Biochemist: How does a binder grip a surface where small hydrophobic patches lie among acids, a lysine and exposed backbone?

Structural biologist: That is the problem posed by this response regulator receiver domain-containing protein from Pelagibacterium luteolum. All structures and outcomes here are computed, not measured.

Biochemist: The target sequence is: MIRVLYVEDESLLAISVEEVMESEGYRVQLAHDGDEGLELASSFNPQIIVTDYMMPRLDGLSMVRKLREAGVTVPVIVTTAVPEESLSPELQEQYDIYLGKPFTDAEIIDALRRFNVTV

The starting nanobody, numbered sequentially rather than by an antibody scheme, is: QVQLQESGGGLVQAGGSLRLSCAASRSLSLFIAMNWYRQPPGMQRELVATITVDGNTEYADSVKGRFTISRDRARNTVYLQMNSLKPEDTGVYYCNALLWSRRRGDFEQYWGQGTQVTVSS

Predicted starting complex, target first:
């Protein structure tokens, strides 16, 4: 199963989206903020990261920047209500796929499928 | 509490090979990345090779095609296979590991004590 780290601080949304991804055959690990995401990036060793942007303390794109600084190249889907065109070029360099909130079950699954990840 | 210990350095003629080992006192799964650095005589420490938790490897241009970083998770050990050695590869080689520190808000770095590699012409 492809390992997905899902970083989202809204618990009900996180559980709902986790269940959708698991129903499609992904192995999902939840993280509830960017610090937890960085800790689990090493121990869970995800093949895809799905992260919210606006989170307290350490936001999702700052989390990804820290991973990139360490040399991690895991593909990233950013989920956010912030319009993509309002994100700076530096922020846009941190993710591979932008997925605007609100998104449907089909949209998150289609985004995951765009990565050719070998199990 | 994290200890890294390098071994495998020594004197070798140009064109020769060495394999360095770095044994970690903790599981490699704790580290987001492990690195080899080297410090040539009279110069600053420079990054040589990286292996990340996701298996990505990167190399300094000066060693590409000659050096290979690898790991053995069961033995908590990272290796640097060094082939086609040149006198310019002479230096102290250090193992380095990165661990996320929630308290610091940044990566904690752990360093070994280094192992000397000397390549004679």
């Amino acid at each position: 199963m492809i390992r997905v780290l899902y970083v989202e601080d809204e618990s009900l949304l996180a559980i709902s989206v986790e269940e959708v991804m698991e129903s499609e055959g992904y192995r999902v690990q939840l993280a509830h903020d960017g610090d937890e995401g960085l800790e689990l990036a090493s121990s869970f060793n995800p093949q895809i990261i799905v992260t919210d942007y606006m989170m307290p303390r350490l936001d999702g794109l700052s989390m990804v920047r820290k991973l990139r600084e360490a040399g991690v190249t895991v593909p990233v889907i950013v989920t956010t209500a912030v319009p993509e065109e309002s994100l700076s070029p530096e922020l846009q360099e941190q993710y591979d796929i932008y997925l605007g909130k609100p998104f449907t079950d089909a949209e998150i699954i289609d985004a995951l499928r765009r990565f050719n990840v070998t199990v | 509490q994290v200890q890294l210990q390098e071994s495998g350095g020594g004197l070798v003629q140009a064109g020769g090979s060495l394999r360095l080992s770095c044994a970690a006192s903790r599981s490699l799964s704790l580290f987001i990345a492990m690195n080899w650095y080297r410090q040539p005589p009279g110069m600053q420490r420079e990054l040589v090779a990286t292996i990340t938790v996701d298996g990505n490897t990167e190399y300094a241009d000066s060693v590409k095609g000659r050096f290979t970083i690898s790991r053995d998770r069961a033995r908590n050990t990272v290796y640097l296979q060094m082939n086609s050695l040149k006198p310019e590869d002479t230096g102290v080689y250090y193992c380095n590991a990165l661990l996320w520190s929630r308290r610091r808000g940044d990566f904690e770095q752990y360093w070994g004590q280094g192992t000397q590699v000397t390549v004679s012409s």

In the first trial, is I32V+F107P predicted to bind more strongly than the start?

Structural biologist: No, far more weakly. Originally, I32 in CDR1 rests against target A41, S42, L67 and V72, and F107 in CDR3 against target K66 and A70. The variant has no reliable pose, and the two mutations' effects cannot be separated.

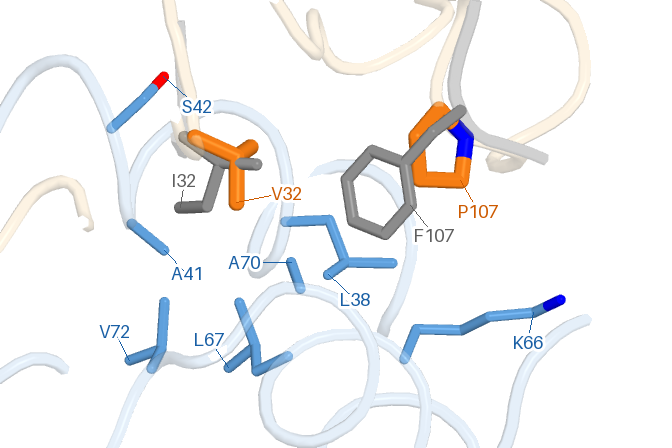
I32V+F107P laid onto the earlier pose near target S42, K66 and V72, with old side chains gray, new ones orange and target residues blue. Throughout, dashed lines are the polar contacts of just the one model drawn; the text goes by what most predictions agree on, which may be fewer bonds.

Biochemist: Does I32F leave predicted affinity intact?

Structural biologist: No, it drops sharply, and no dependable pose emerges. A phenyl ring is probably too bulky for the patch that isoleucine occupies. The start remains the working design.

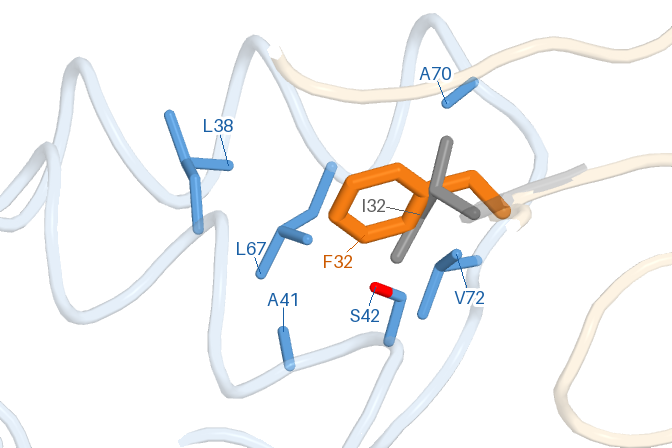
I32F near target A41, S42, L67 and V72.

Biochemist: Would L99R, in CDR3, make modelled binding worse or better?

Structural biologist: Better, and it enters the working design. Neither leucine nor arginine touches the target consistently, so contacts don't explain the gain.

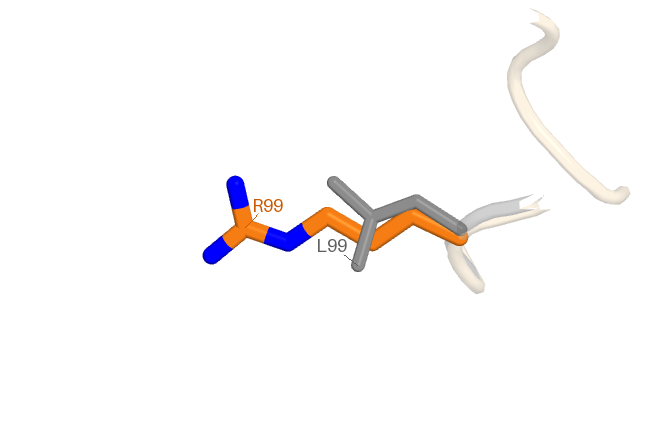
L99R, with no target residue close enough to draw.

Biochemist: How would you categorise T52N, in CDR2?

Structural biologist: As strongly affinity-reducing in the prediction. Threonine lies against target G71 and V72. Asparagine keeps those contacts and hydrogen-bonds to the G71 backbone, while binder I32 reaches target A70 and binder N56 bonds to target T73. But binder D54 loses its contact with target V72 and its hydrogen bonds to the T73 side chain and V74 backbone. The longer side chain may displace its neighbour.

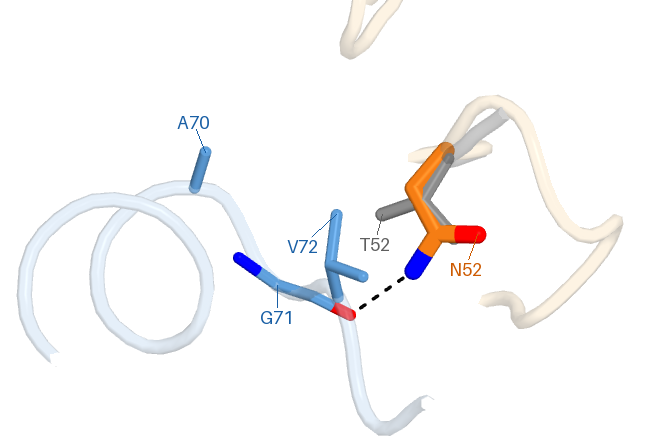
T52N beside target A70, G71 and V72.

Biochemist: Is T57I+R104L expected to bind worse?

Structural biologist: No, better, so both are carried forward. Binder positions 57 in CDR2 and 104 in CDR3 make no lasting target contact before or after. The gain is unexplained and cannot be assigned to either one.

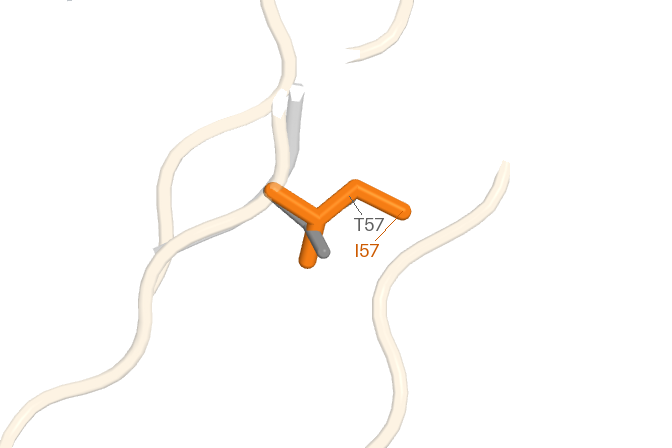
T57I, with no target residue close enough to draw.

Biochemist: What is the predicted effect of L98F on binding?

Structural biologist: Negative. This CDR3 leucine leans on target A70, and phenylalanine loses that contact. The flat, rigid ring may be unable to reach the alanine's methyl group in the same way. Leucine stays.

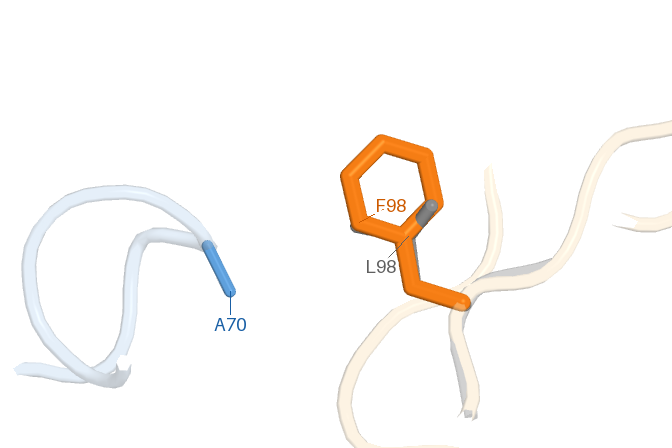
L98F near target A70.

Biochemist: Is I32V alone a stronger predicted binder than the working design?

Structural biologist: No, about equivalent, and it isn't kept. Of isoleucine's four partners, the shorter valine retains only target S42. Shrinking here seems easier to tolerate than enlarging, which casts suspicion on F107P in the first trial.

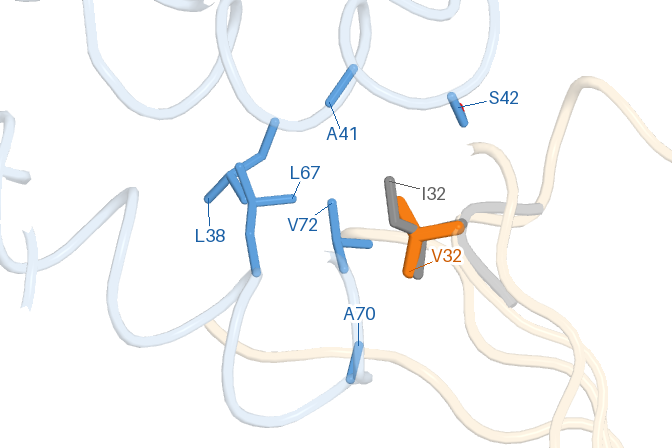
I32V near target A41, S42, L67 and V72.

Biochemist: Does T52N, tried on the present working design, preserve computed affinity?

Structural biologist: No, it falls steeply again. Asparagine bonds to the target G71 backbone but gives up threonine's packing on G71 and V72. Binder D54 loses its bond to the target V74 backbone, and binder N56 loses target G71 and T73. New CDR1 contacts with target S42, S43 and A70 apparently cannot make up for the disturbed CDR2.

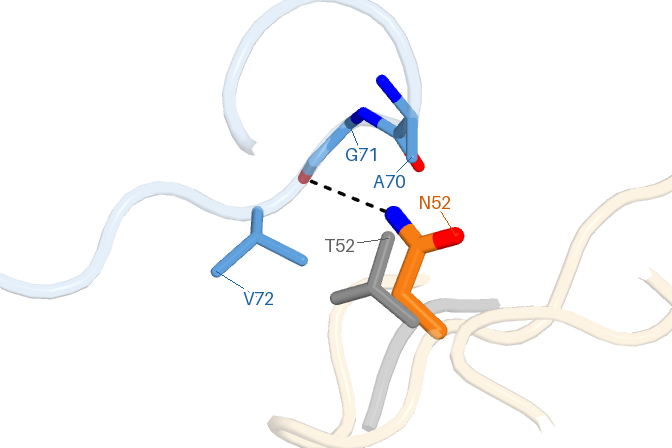
T52N beside target G71 and V72.

Biochemist: Would F107I make predicted binding worse or better?

Structural biologist: Much worse, with no trustworthy pose. Isoleucine is hydrophobic too, so I infer that covering target K66 and A70 takes the ring's breadth or shape.

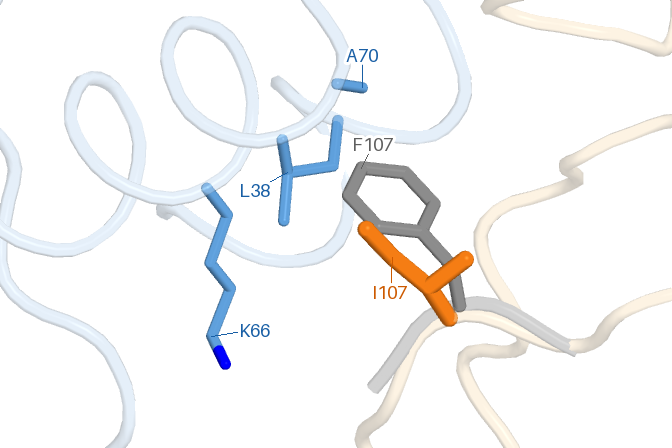
F107I near target L38, K66 and A70.

Biochemist: Which category does R102K, in CDR3, fall into?

Structural biologist: Affinity-neutral in the model, so arginine stays. It forms salt bridges with target D33 and E39 and lies against D35. Lysine keeps only the D35 contact and sits near the like-charged target R57, while binder L98 loses target A70. Those salt bridges appear dispensable, at least with a positive charge still present.

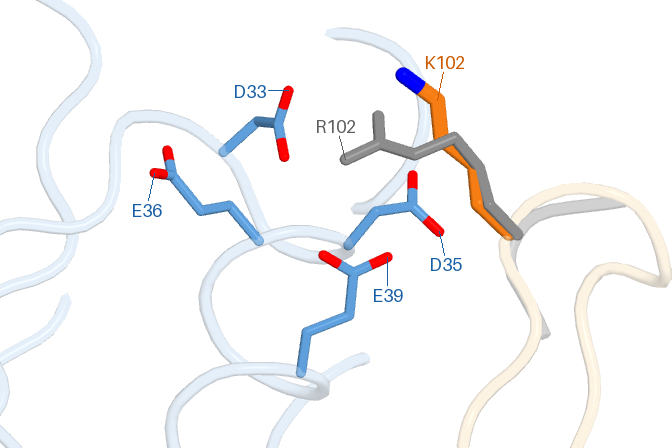
R102K near target D33, D35, E36 and E39.

Biochemist: Is S29T, in CDR1, expected to bind worse?

Structural biologist: No, about equally, and it isn't adopted. Either residue hydrogen-bonds through its backbone to target S42 and S43, and threonine adds some packing on S43. Backbone bonds can survive a small side-chain change, which may explain the indifference.

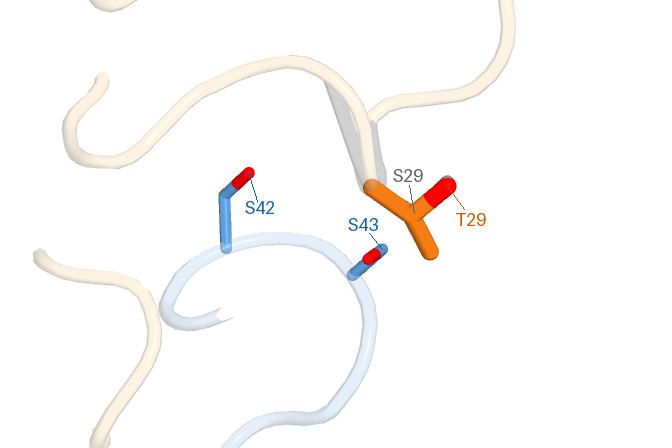
S29T beside target S42 and S43.

Biochemist: What does G105Y+D106S, in CDR3, do to modelled binding?

Structural biologist: The effect is strongly negative. Glycine only grazes target K66, whereas tyrosine settles against target D35. Serine forfeits aspartate's salt bridge to K66, and binder W100 loses its hydrogen bond to D35. Either the added bulk or the missing charge could be responsible.

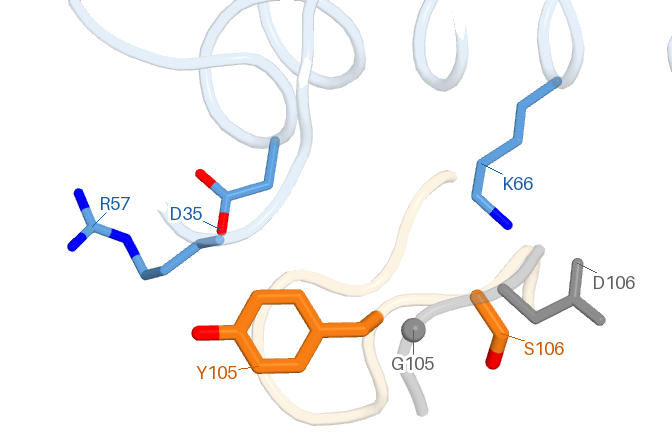
G105Y+D106S near target D35, R57 and K66.

Biochemist: Is I32V+R102Q predicted to be stronger than the working design?

Structural biologist: No, weaker. Valine merely brushes target S42, L67, A70 and V72. Glutamine stays against target D35 but lacks arginine's salt bridges. Since I32V and R102K were each neutral, losing the positive charge beside these acids may matter, or two tolerable losses may add up.

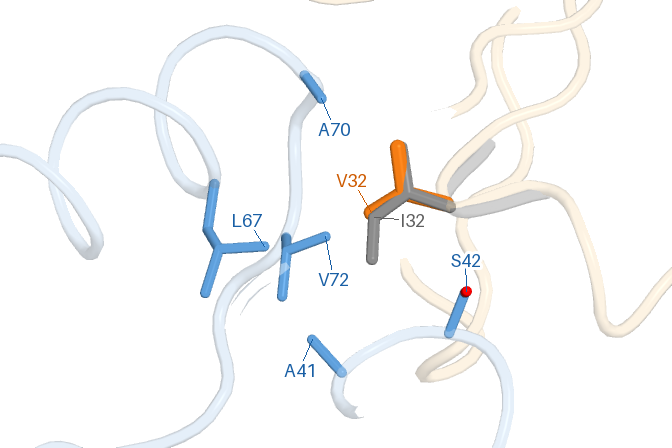
I32V near target S42, L67, A70 and V72.

Biochemist: Does predicted affinity survive D106Y+F107H?

Structural biologist: No, it drops heavily, and the pose becomes uncertain. The pair removes the charge partner of target K66 and swaps the phenyl over K66 and A70 for a smaller, more polar ring. I can't apportion the damage.

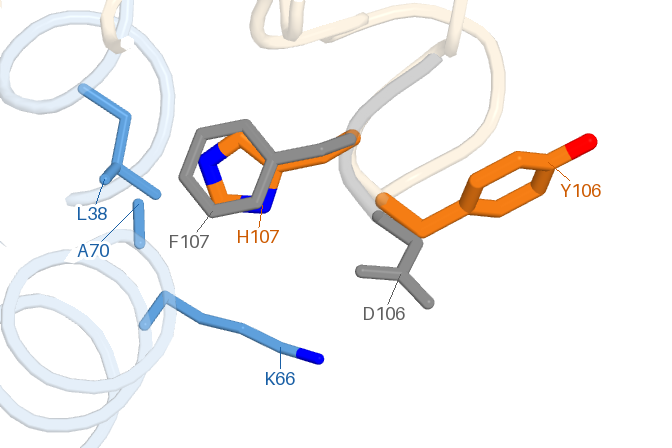
D106Y+F107H laid onto the earlier pose near target L38, K66 and A70.

Biochemist: Would N56K+D106G be worse or better for computed binding?

Structural biologist: Far worse. In CDR2, lysine keeps asparagine's contact with target T73 but not its hydrogen bond to the G71 backbone. Glycine cannot pair with target K66, though binder R102 gains contact with target E36. Every variant replacing D106 has fared badly, but always with a second mutation.

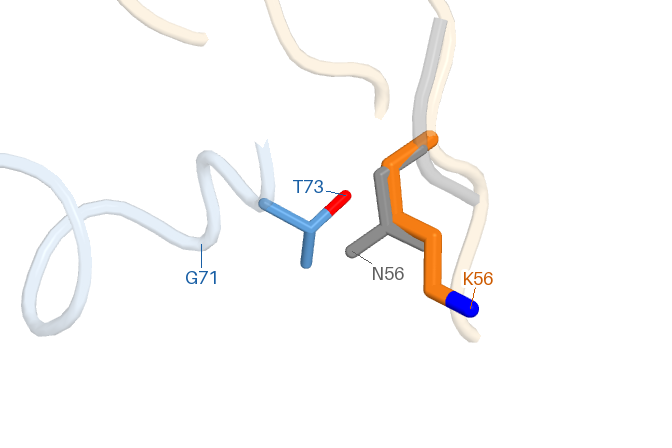
N56K near target G71 and T73.

Biochemist: And how would you classify T52A?

Structural biologist: As affinity-enhancing in the prediction, and it joins the working design. Alanine still nestles against target G71 and V72, and binder A33 now meets target A70. A smaller side chain may let the surfaces close up, which also fits asparagine's poor showing.

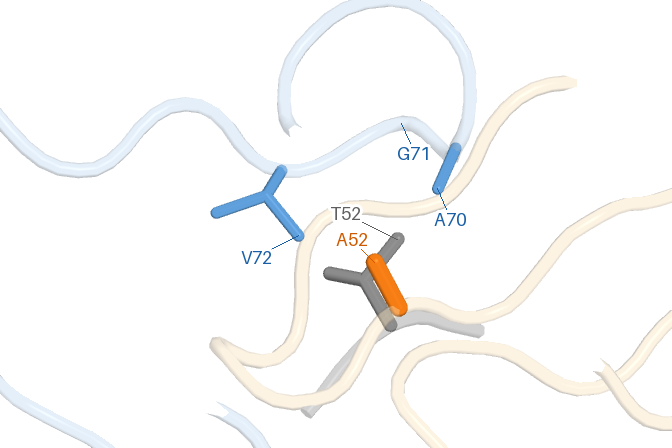
T52A beside target A70, G71 and V72.

Biochemist: Is S29T+F31R, in CDR1, predicted to bind worse?

Structural biologist: Yes, far worse, without a credible pose. Beforehand, S29 holds target S42 and S43, while F31 hardly reaches S42. S29T was neutral on an earlier design, so F31R is the likelier cause. The phenylalanine may support the loop's shape, but its slight target contact doesn't explain the loss.

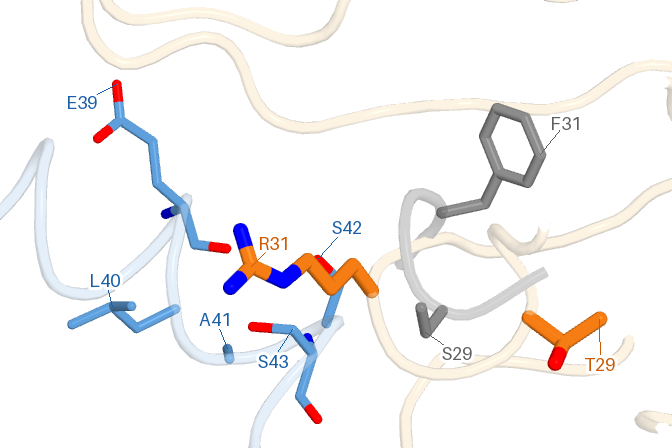
S29T+F31R laid onto the earlier pose near target E39, S42 and S43.

Biochemist: Which design is best overall?

Structural biologist: The one carrying T52A+T57I+L99R+R104L. It is predicted to bind far better than the start, with a confidently modelled interface. Its sequence is: QVQLQESGGGLVQAGGSLRLSCAASRSLSLFIAMNWYRQPPGMQRELVATIAVDGNIEYADSVKGRFTISRDRARNTVYLQMNSLKPEDTGVYYCNALRWSRRLGDFEQYWGQGTQVTVSS

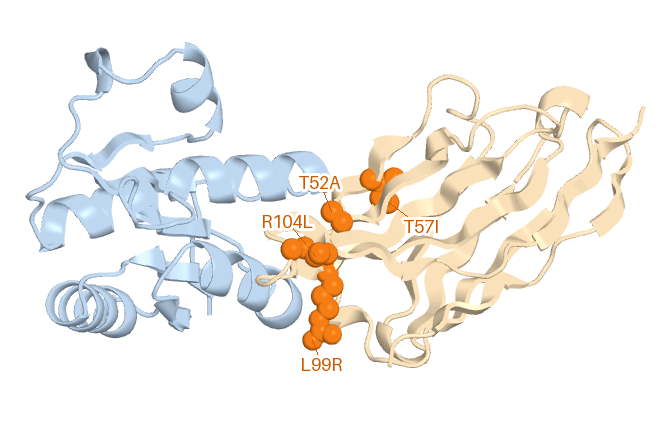
The final complex, with the target pale blue, the binder pale orange and side chains that differ from the start as orange spheres.

Biochemist: So what does this target want from a binder?

Structural biologist: In CDR1, the predictions favor backbone hydrogen bonds from positions 29 and 30 to target S42 and S43, and a branched aliphatic residue at 32, against target A41, L67 and V72. In CDR2, they favor a small alanine at 52, with D54 and N56 free to bond to the target backbone from G71 to V74.

In CDR3, they favor L98 and F107 on target A70, F107 and probably an acid at 106 against target K66, and perhaps a positive charge at 102 by the target's acids. Binder V53 and W100 also make contacts, but neither was varied. Away from direct contact, they favor R99 and the I57 and L104 pair, for unclear reasons.

They argue against phenylalanine at binder 32 or 98, asparagine at 52, isoleucine at 107 and probably arginine at 31. A new hydrogen bond is a poor trade here if it unsettles those around it.